This lesson concerns the ABM domain-containing protein from the PVC group of bacteria.
Target sequence: MIEIKTIAEFRVKGDQTEAFRSMLAGALVETRSFEGYKGVDIFEDQEKSVFYELSNWGSHSDYDRYLAWRTEQGIGDLLGPMLGGGFPEGFGVRKFEKADI
Starting binder, a nanobody numbered straight along its chain: EVQLVESGGGLVQAGGSLRLSCAASGRTSSILVVGWFRQAPGKERTFVARIGWRSGRTYYADSVKGRFTISRDNAKNTVYLQMNSLKPEDTAIYYCAAIAILPDSRLKRYWGQGTQVTVSS

This is the structural model for those sequences.
Amino acid sequence: MIEIKTIAEFRVKGDQTEAFRSMLAGALVETRSFEGYKGVDIFEDQEKSVFYELSNWGSHSDYDRYLAWRTEQGIGDLLGPMLGGGFPEGFGVRKFEKADI
Amino acid sequence: EVQLVESGGGLVQAGGSLRLSCAASGRTSSILVVGWFRQAPGKERTFVARIGWRSGRTYYADSVKGRFTISRDNAKNTVYLQMNSLKPEDTAIYYCAAIAILPDSRLKRYWGQGTQVTVSS
Repeated sequence: MIEIKTIAEFRVKGDQTEAFRSMLAGALVETRSFEGYKGVDIFEDQEKSVFYELSNWGSHSDYDRYLAWRTEQGIGDLLGPMLGGGFPEGFGVRKFEKADI
Repeated sequence: EVQLVESGGGLVQAGGSLRLSCAASGRTSSILVVGWFRQAPGKERTFVARIGWRSGRTYYADSVKGRFTISRDNAKNTVYLQMNSLKPEDTAIYYCAAIAILPDSRLKRYWGQGTQVTVSS
């Protein structure tokens, strides 16, 4: 299994950033216990109102199971009002394998 | 691509029942969740129910709990919404929706065409 990094981008409406921070902090409690989770760092571009979630996972399939679990729980319903473009359009994610350099 | 086709809508008296069907086709293995939304005239589309495609876990809006039941038949790639104890305020166009995961982990939402449910008093 190949450990991966994900970069998730959230384009948050300017007047929703405090609500978003609170929601994300709460959600991360469960994320830290999910199978395959390896770590997360959160970064904010305050000027553009964009949050970046950089997370590590044990495999591509570990992350895919996590995303499916969040989606069926309705995270999109919570995120939609907070995101410019709604959900899933205001959310982006890419998965990466470590380059051998 | 995923295609969704709703059926089962119609006119029913208050207190009655209807069963909606949503048949999925195309890349159905990529589906994560299927659900129902509804839209009354002049109102926003609102969540009704959803079911995890693989997990079978169900979720309902408070306004329909105890009256509506979502279920699936994965052999037929079909999701059902059993609507009991219908009220005039349940009158709406009901849309089936799916969220699927693409090979690069991006999500995509798909909508059916909608089916009209009208509950008369």
Nothing here rests on laboratory binding data: the structures and the outcomes alike are computed predictions.

Problem: We begin with the starting nanobody as the parent. True or false: relative to the parent, lysine in place of Arg50, in the second binding loop (CDR2), is predicted to favor binding to the target.

Solution: False; it is predicted to disfavor binding, by a plain margin, so the parent stands. The parent's Arg50 side chain hydrogen-bonds to the backbone of the target's Glu72 and Gln73 and forms a salt bridge with Asp77, all on a helical stretch. Lysine keeps the positive charge but makes only light contact with Thr71, Glu72, Gly74 and Asp77, and the binder's Tyr59 loses its packing on Gln73. Arginine's broader hydrogen-bonding group probably suits this spot better than lysine's single amine.

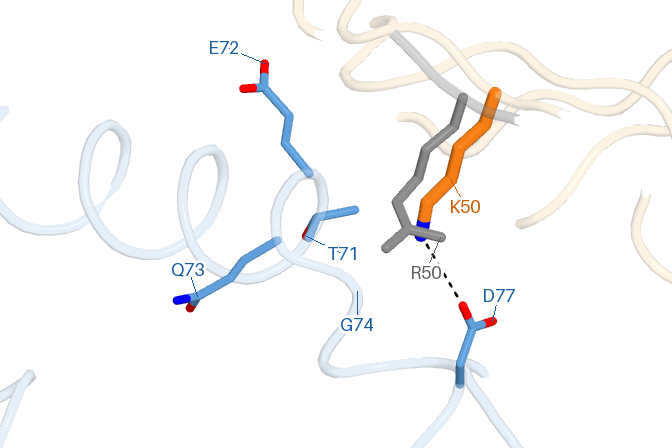
Lysine in place of the binder's Arg50 (old side chain gray, new one orange), with the target's Thr71, Glu72, Gln73, Gly74 and Asp77 in blue. Throughout, dashed lines are the polar contacts of just the one model drawn; only those that persist from model to model count as bonds in the text.

Problem: Assume isoleucine in place of Val33, in the first binding loop (CDR1), were introduced into the same parent. Is binding to the target predicted to drop?

Solution: No, it is predicted to rise, plainly, and the edited design becomes the parent. The contacts give a mixed account. Val33 packs on the target's Thr71 and Glu72, while Ile33 is modelled against Glu72 alone. Around it, Ser55 gains a backbone hydrogen bond to Glu72 and Ile99 shifts its packing from Thr71 to Pro88, but Arg50 loses its bond to the Glu72 backbone. Perhaps the slightly larger oily side chain simply fills the space better; the contacts do not settle it.

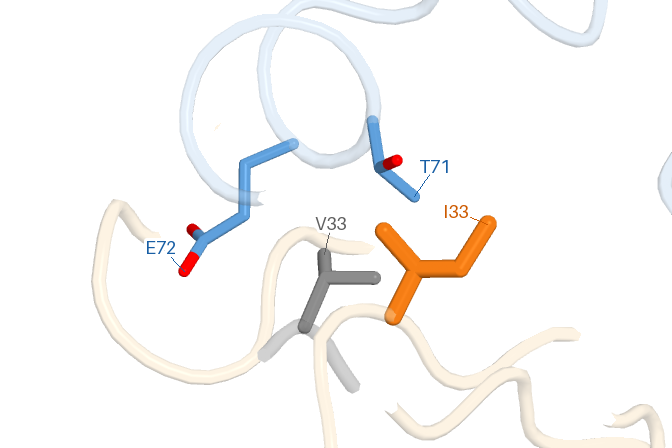
Isoleucine in place of the binder's Val33, beside the target's Thr71 and Glu72.

Problem: Now two edits arrive together, both in the third binding loop (CDR3). Can I order alanine in place of Ser105 with tryptophan in place of Arg109 without worrying about losing binding?

Solution: No, binding is predicted to drop sharply, and the parent stays. In the parent, Ser105 hydrogen-bonds with the target's Asp64 and Lys95 and packs on Lys95, while the Arg109 side chain hydrogen-bonds to the backbone of Phe87 and packs on Pro88. For the double edit the modelling settles on no trustworthy placement, so there are no new contacts to read. Both edits remove polar groups that the parent uses, but this round cannot divide the blame between them.

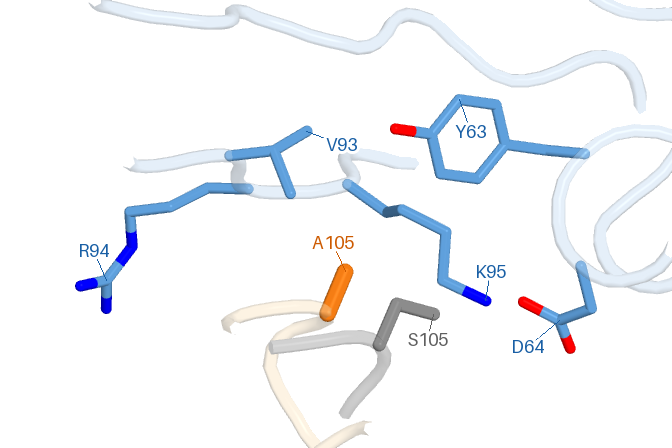
Alanine in place of the binder's Ser105, one of the paired edits, near the target's Tyr63, Asp64, Val93, Arg94 and Lys95.

Problem: True or false: relative to the parent, tryptophan in place of Arg109 alone is predicted to favor binding to the target.

Solution: False; it is predicted to disfavor binding strongly, so the parent is kept. Trp109 still packs on the target's Pro88, in a loop, but the hydrogen bond to the Phe87 backbone is gone. Nearby, Ile99 loses Pro88 and Leu107 loses Phe91. A likely reading is that a bulky ring on the proline does not repay the loss of arginine's charged, hydrogen-bonding group.

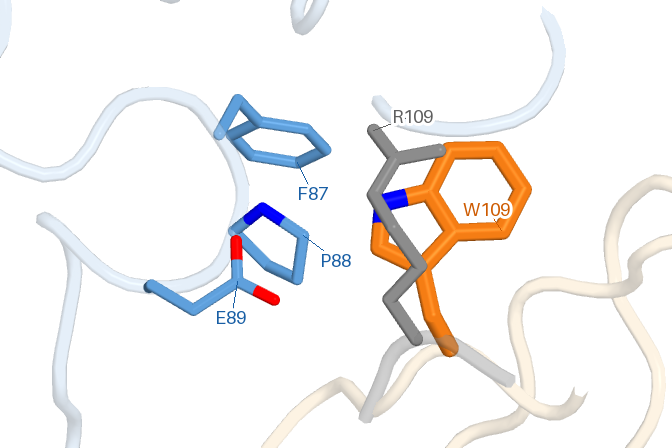
Tryptophan in place of the binder's Arg109, with the target's Phe87, Pro88 and Glu89.

Problem: Assume phenylalanine in place of Arg54, in CDR2, were introduced. Is binding to the target predicted to drop?

Solution: Yes, it is predicted to drop a long way, and the parent is unchanged. Arg54 makes a hydrogen bond to the target's Glu72 through its own backbone; Phe54 holds no steady contact with the target. Ser55 also loses its backbone bond to Glu72, and Ile99 loses Pro88, while Ile33 gains packing on Thr71. The edit also takes a positive charge away from the neighborhood of an acidic residue, which may add to the harm.

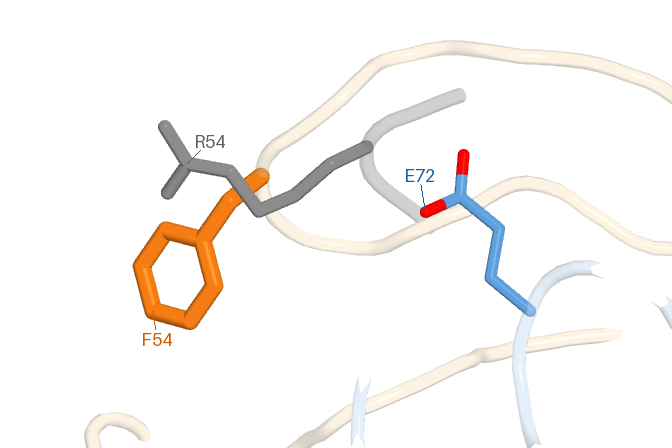
Phenylalanine in place of the binder's Arg54, near the target's Glu72.

Problem: Another pair. Can I order lysine in place of Leu32, in CDR1, with glycine in place of Leu107, in CDR3, without worrying about losing binding?

Solution: No, a large loss is predicted, and the parent remains. Leu32 packs on the target's Ala68 and Thr71, but Lys32 only grazes Thr71 and Glu72. Leu107 packs on Leu67, Phe87, Pro88 and Phe91; Gly107 has no side chain to do so and keeps just a backbone-to-backbone hydrogen bond with Phe91. The whole binder shifts, and Ser105 loses its bonds to Asp64 and Lys95, though Arg50, Tyr59 and Ile101 pick up contacts. Lost oily packing is the probable cause, but the two edits cannot be separated.

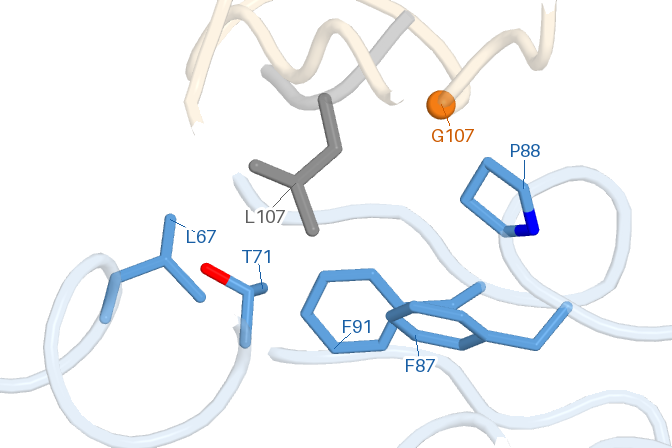
Glycine in place of the binder's Leu107, one of the paired edits, with the target's Leu67, Thr71, Phe87, Pro88 and Phe91.

Problem: True or false: relative to the parent, arginine in place of Ile33 is predicted to favor binding to the target.

Solution: False; it is predicted to disfavor binding, plainly, and the parent holds. Yet the contacts look attractive: Ile33 packs on the target's Glu72, whereas Arg33 forms a salt bridge with Asp77, and Arg54 gains one with Glu72. The listed cost is Ile99's packing on Pro88. One inference is that the new charge pairs do not pay for replacing a compact oily side chain with a long charged one.

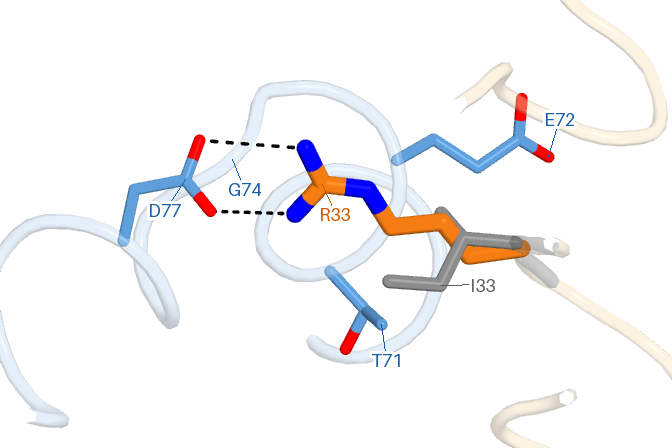
Arginine in place of the binder's Ile33, near the target's Thr71, Glu72, Gly74 and Asp77.

Problem: Assume alanine in place of Ser105 were introduced on its own. Is binding to the target predicted to drop?

Solution: Yes, it is predicted to drop sharply, and the parent stays put. Ala105 still packs on the target's Lys95, but without a hydroxyl it cannot hydrogen-bond with Asp64 or Lys95. Ile33 and Ile99 gain packing on Thr71, while Ser55 loses its backbone bond to Glu72 and Ile99 loses Pro88. The missing hydroxyl is the likely culprit. Each half of the earlier Ser105 and Arg109 pair is thus predicted to be harmful alone.

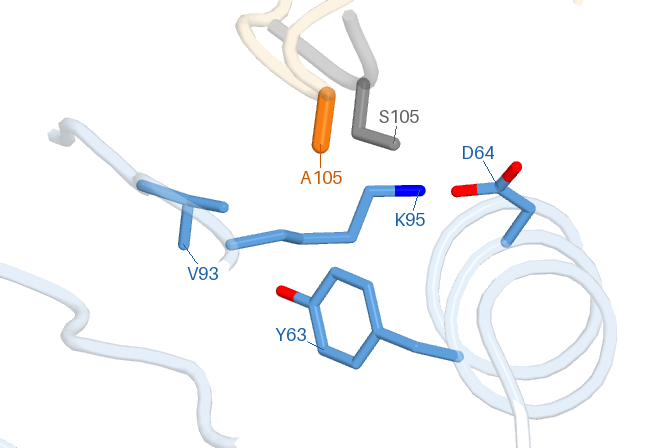
Alanine in place of the binder's Ser105 as a single edit, near the target's Tyr63, Asp64, Val93 and Lys95.

Problem: Can I order serine in place of Leu32 without worrying about losing binding?

Solution: Yes, binding is predicted to hold steady, though with no gain, so the parent is retained. Leu32 packs on the target's Ala68 and Thr71; the smaller Ser32 keeps only Thr71. Ile101 takes up packing on Ala68 and Ile33 on Thr71, which may compensate. But Ser105 also loses its hydrogen bonds to Asp64 and Lys95 in this model, and Ile99 loses Pro88, so the contacts do not fully explain a level result.

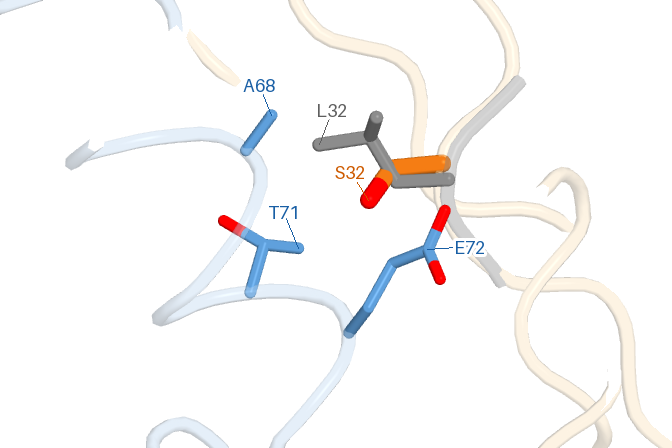
Serine in place of the binder's Leu32, with the target's Ala68, Thr71 and Glu72.

Problem: True or false: relative to the parent, methionine in place of Ile101, in CDR3, is predicted to favor binding to the target.

Solution: True; a plain improvement is predicted, and this design becomes the parent. Ile101 packs on the target's Asp64 only. Met101 keeps that contact and adds Leu67 and Ala68, farther along the same helical surface. Methionine's longer, flexible, oily side chain probably reaches what the branched isoleucine cannot.

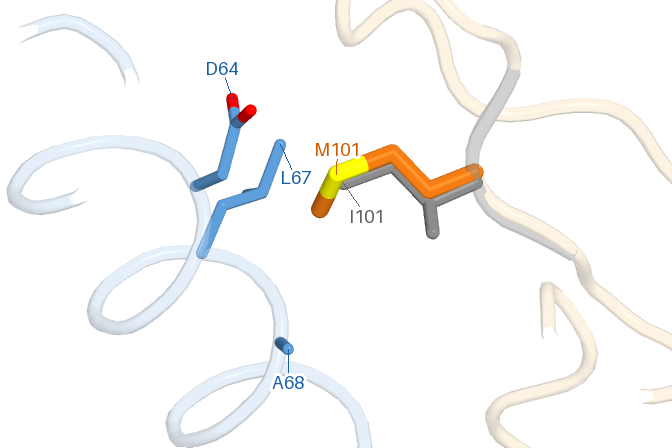
Methionine in place of the binder's Ile101, with the target's Asp64, Leu67 and Ala68.

Problem: Assume serine in place of Gly52, in CDR2, were introduced. Is binding to the target predicted to drop?

Solution: No, it is predicted to stay level, and the parent carries on without the edit. Gly52 makes only slight contact with the target's Glu72. Ser52 packs there, and its side chain hydrogen-bonds to the Glu72 backbone. Meanwhile Ser55 loses its own hydrogen bonds to Glu72, and Arg50 loses packing on Asp77. It looks like an exchange: one serine takes over a residue that another was already serving.

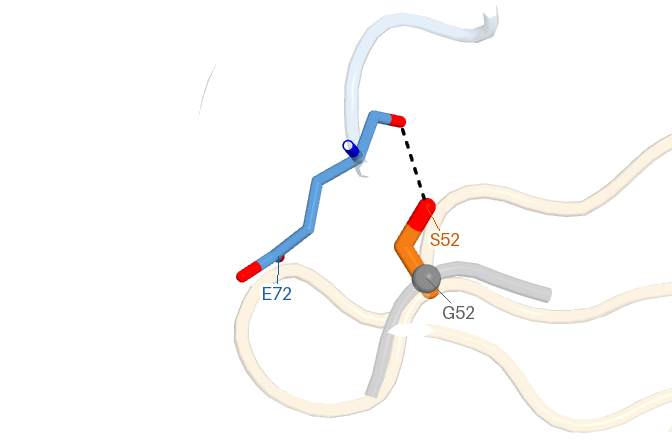
Serine in place of the binder's Gly52, beside the target's Glu72.

Problem: Can I order tyrosine in place of Arg106, in CDR3, without worrying about losing binding?

Solution: Yes, binding is predicted to hold steady, but the parent is not replaced. Arg106 makes only a faint contact with the target's Val93, on a strand, and Tyr106 makes no lasting one. Arg50 also loses its packing on Asp77. Since the arginine was doing little here, removing it probably costs little, and the aromatic ring finds nothing to hold.

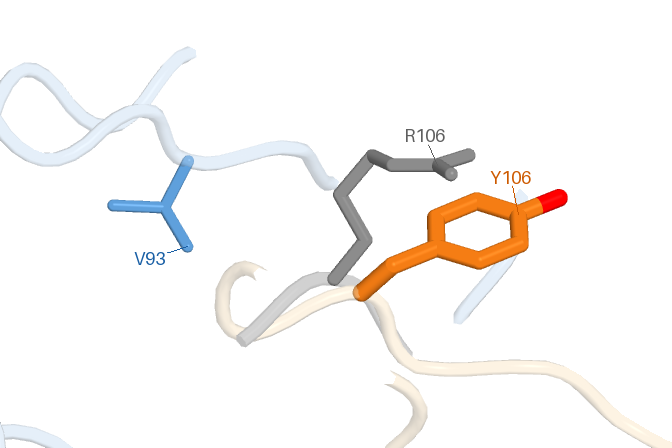
Tyrosine in place of the binder's Arg106, near the target's Val93.

Problem: True or false: relative to the parent, leucine in place of Arg57, in CDR2, together with asparagine in place of Arg106 is predicted to favor binding to the target.

Solution: True; binding is predicted to improve plainly, and the double edit becomes the parent. Position 57 changes little: Arg57 lightly touches the target's Gln73, and Leu57 lightly touches Glu72 and Gln73. At 106, the arginine's faint contact with Val93 gives way to packing plus a hydrogen bond from the asparagine side chain to the Val93 backbone. Arg50 loses packing on Asp77. The new contacts point towards Asn106, a short polar side chain beside exposed backbone, but no round tests either edit alone, so the credit stays shared.

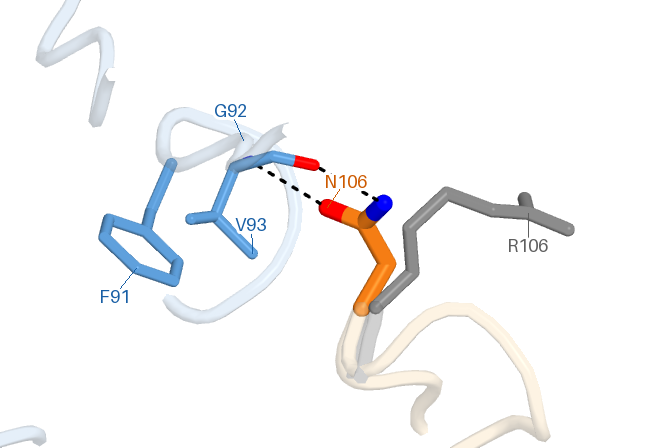
Asparagine in place of the binder's Arg106, one of the paired edits, with the target's Phe91, Gly92 and Val93.

Problem: Assume lysine in place of Met101 were introduced. Is binding to the target predicted to drop?

Solution: Yes, a plain drop is predicted, and the parent stays. Met101 packs on the target's Asp64, Leu67 and Ala68. Lys101 keeps Asp64 and adds a salt bridge to it, but gives up Leu67 and Ala68. The new charge pair apparently does not make up for the oily contact lost.

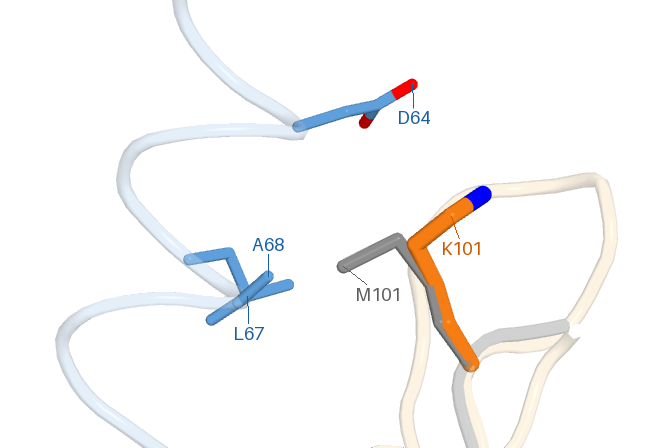
Lysine in place of the binder's Met101, with the target's Asp64, Leu67 and Ala68.

Problem: Can I order phenylalanine in place of Leu107 without worrying about losing binding?

Solution: No, binding is predicted to drop plainly, and the parent is kept. The contacts alone would suggest otherwise: Leu107 packs on the target's Leu67, Phe87 and Pro88, and Phe107 keeps all of these while adding Thr71 and Phe91. The contacts do not explain the loss; the larger, stiffer ring may be a strained fit.

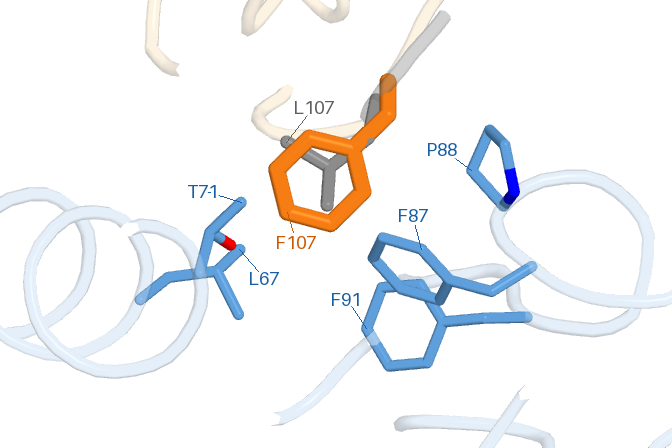
Phenylalanine in place of the binder's Leu107, with the target's Leu67, Thr71, Phe87, Pro88 and Phe91.

Problem: True or false: relative to the parent, asparagine in place of Ser55, in CDR2, is predicted to favor binding to the target.

Solution: False; binding is predicted to be essentially unaffected, and the parent remains. Ser55 hydrogen-bonds to the target's Glu72 through both its backbone and its side chain. Asn55 instead uses its side chain to bond to the Glu72 backbone, while Leu32 gains packing on Glu72 and Tyr59 on Asp77. Both residues are small and polar, so one plausibly stands in for the other.

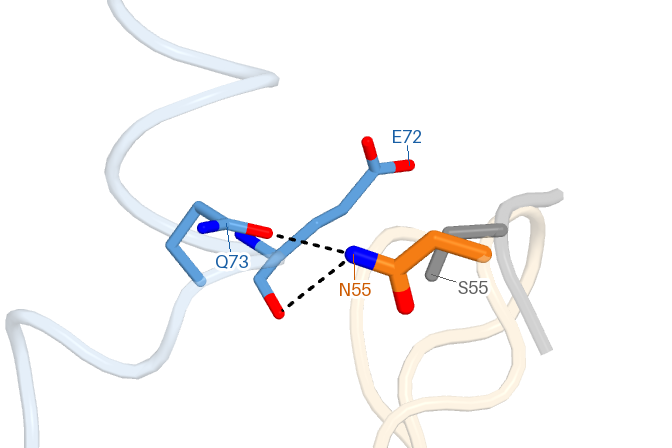
Asparagine in place of the binder's Ser55, near the target's Glu72 and Gln73.

Problem: Assume arginine in place of Ser105 were introduced. Is binding to the target predicted to drop?

Solution: Yes, a large drop is predicted, and the parent is unchanged. Ser105 hydrogen-bonds with the target's Asp64 and Lys95 and packs on Lys95. Arg105 packs on both and forms a salt bridge with Asp64, but it also sets a positive charge close to the positively charged Lys95. That repulsion, with the added bulk, probably outweighs the new salt bridge and Arg50's regained packing on Asp77.

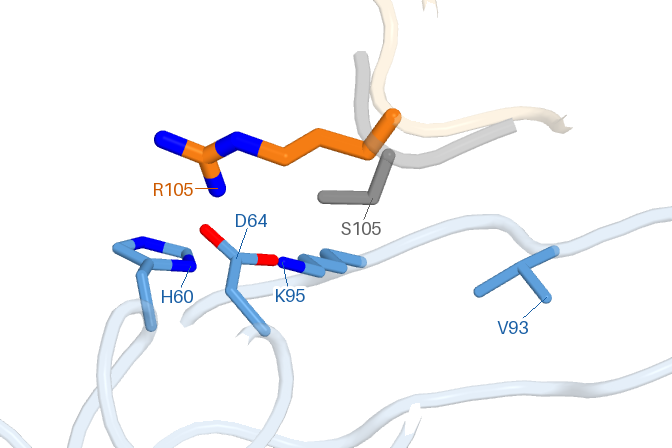
Arginine in place of the binder's Ser105, with the target's His60, Asp64, Val93 and Lys95.

The overall best is therefore the last parent, carrying Ile33, Leu57, Met101 and Asn106, and it is predicted to bind far better than the starting nanobody.
Final binder sequence: EVQLVESGGGLVQAGGSLRLSCAASGRTSSILIVGWFRQAPGKERTFVARIGWRSGLTYYADSVKGRFTISRDNAKNTVYLQMNSLKPEDTAIYYCAAIAMLPDSNLKRYWGQGTQVTVSS

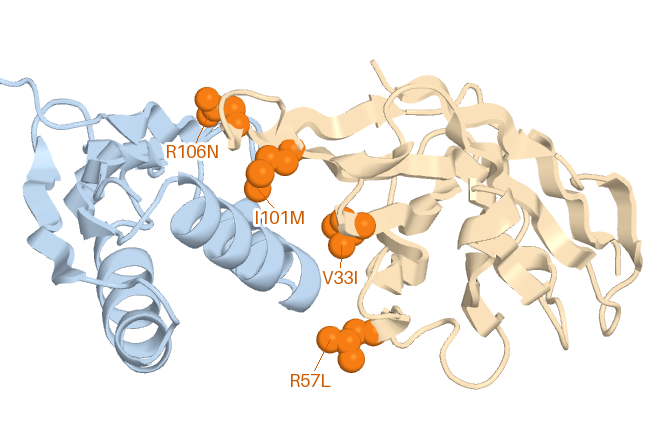
The whole final complex, target pale blue and binder pale orange, with the side chains that differ from the start as orange spheres.

What does this target want from a binder? The predictions favor an oily center with well-placed polar groups around it. Against the helical surface from Asp64 to Thr71 and the nearby Phe87 and Pro88, they favor isoleucine at 33, methionine at 101 and leucine at 107. Charge at 33 or 101 is predicted to hurt even when it finds a salt bridge, and so is a larger ring at 107. Leu32 packs here too, but serine is predicted to serve equally well.

Around that center, keep arginine at 50 for Asp77 and at 109 for the Phe87 backbone and Pro88; lysine at 50 and tryptophan at 109 both fare worse. Keep Arg54 rather than phenylalanine near Glu72. At 55, a small polar residue suffices, serine or asparagine. Position 105 is the strictest tested: between Asp64 and Lys95 serine is favored, while alanine lacks the hydroxyl and arginine brings bulk and an unwelcome charge. Asparagine at 106 looks promising for the Val93 backbone, though its benefit was seen only alongside Leu57. Above all, avoid trading a snug fit for a new charge or a bigger ring, even when the list of contacts looks richer.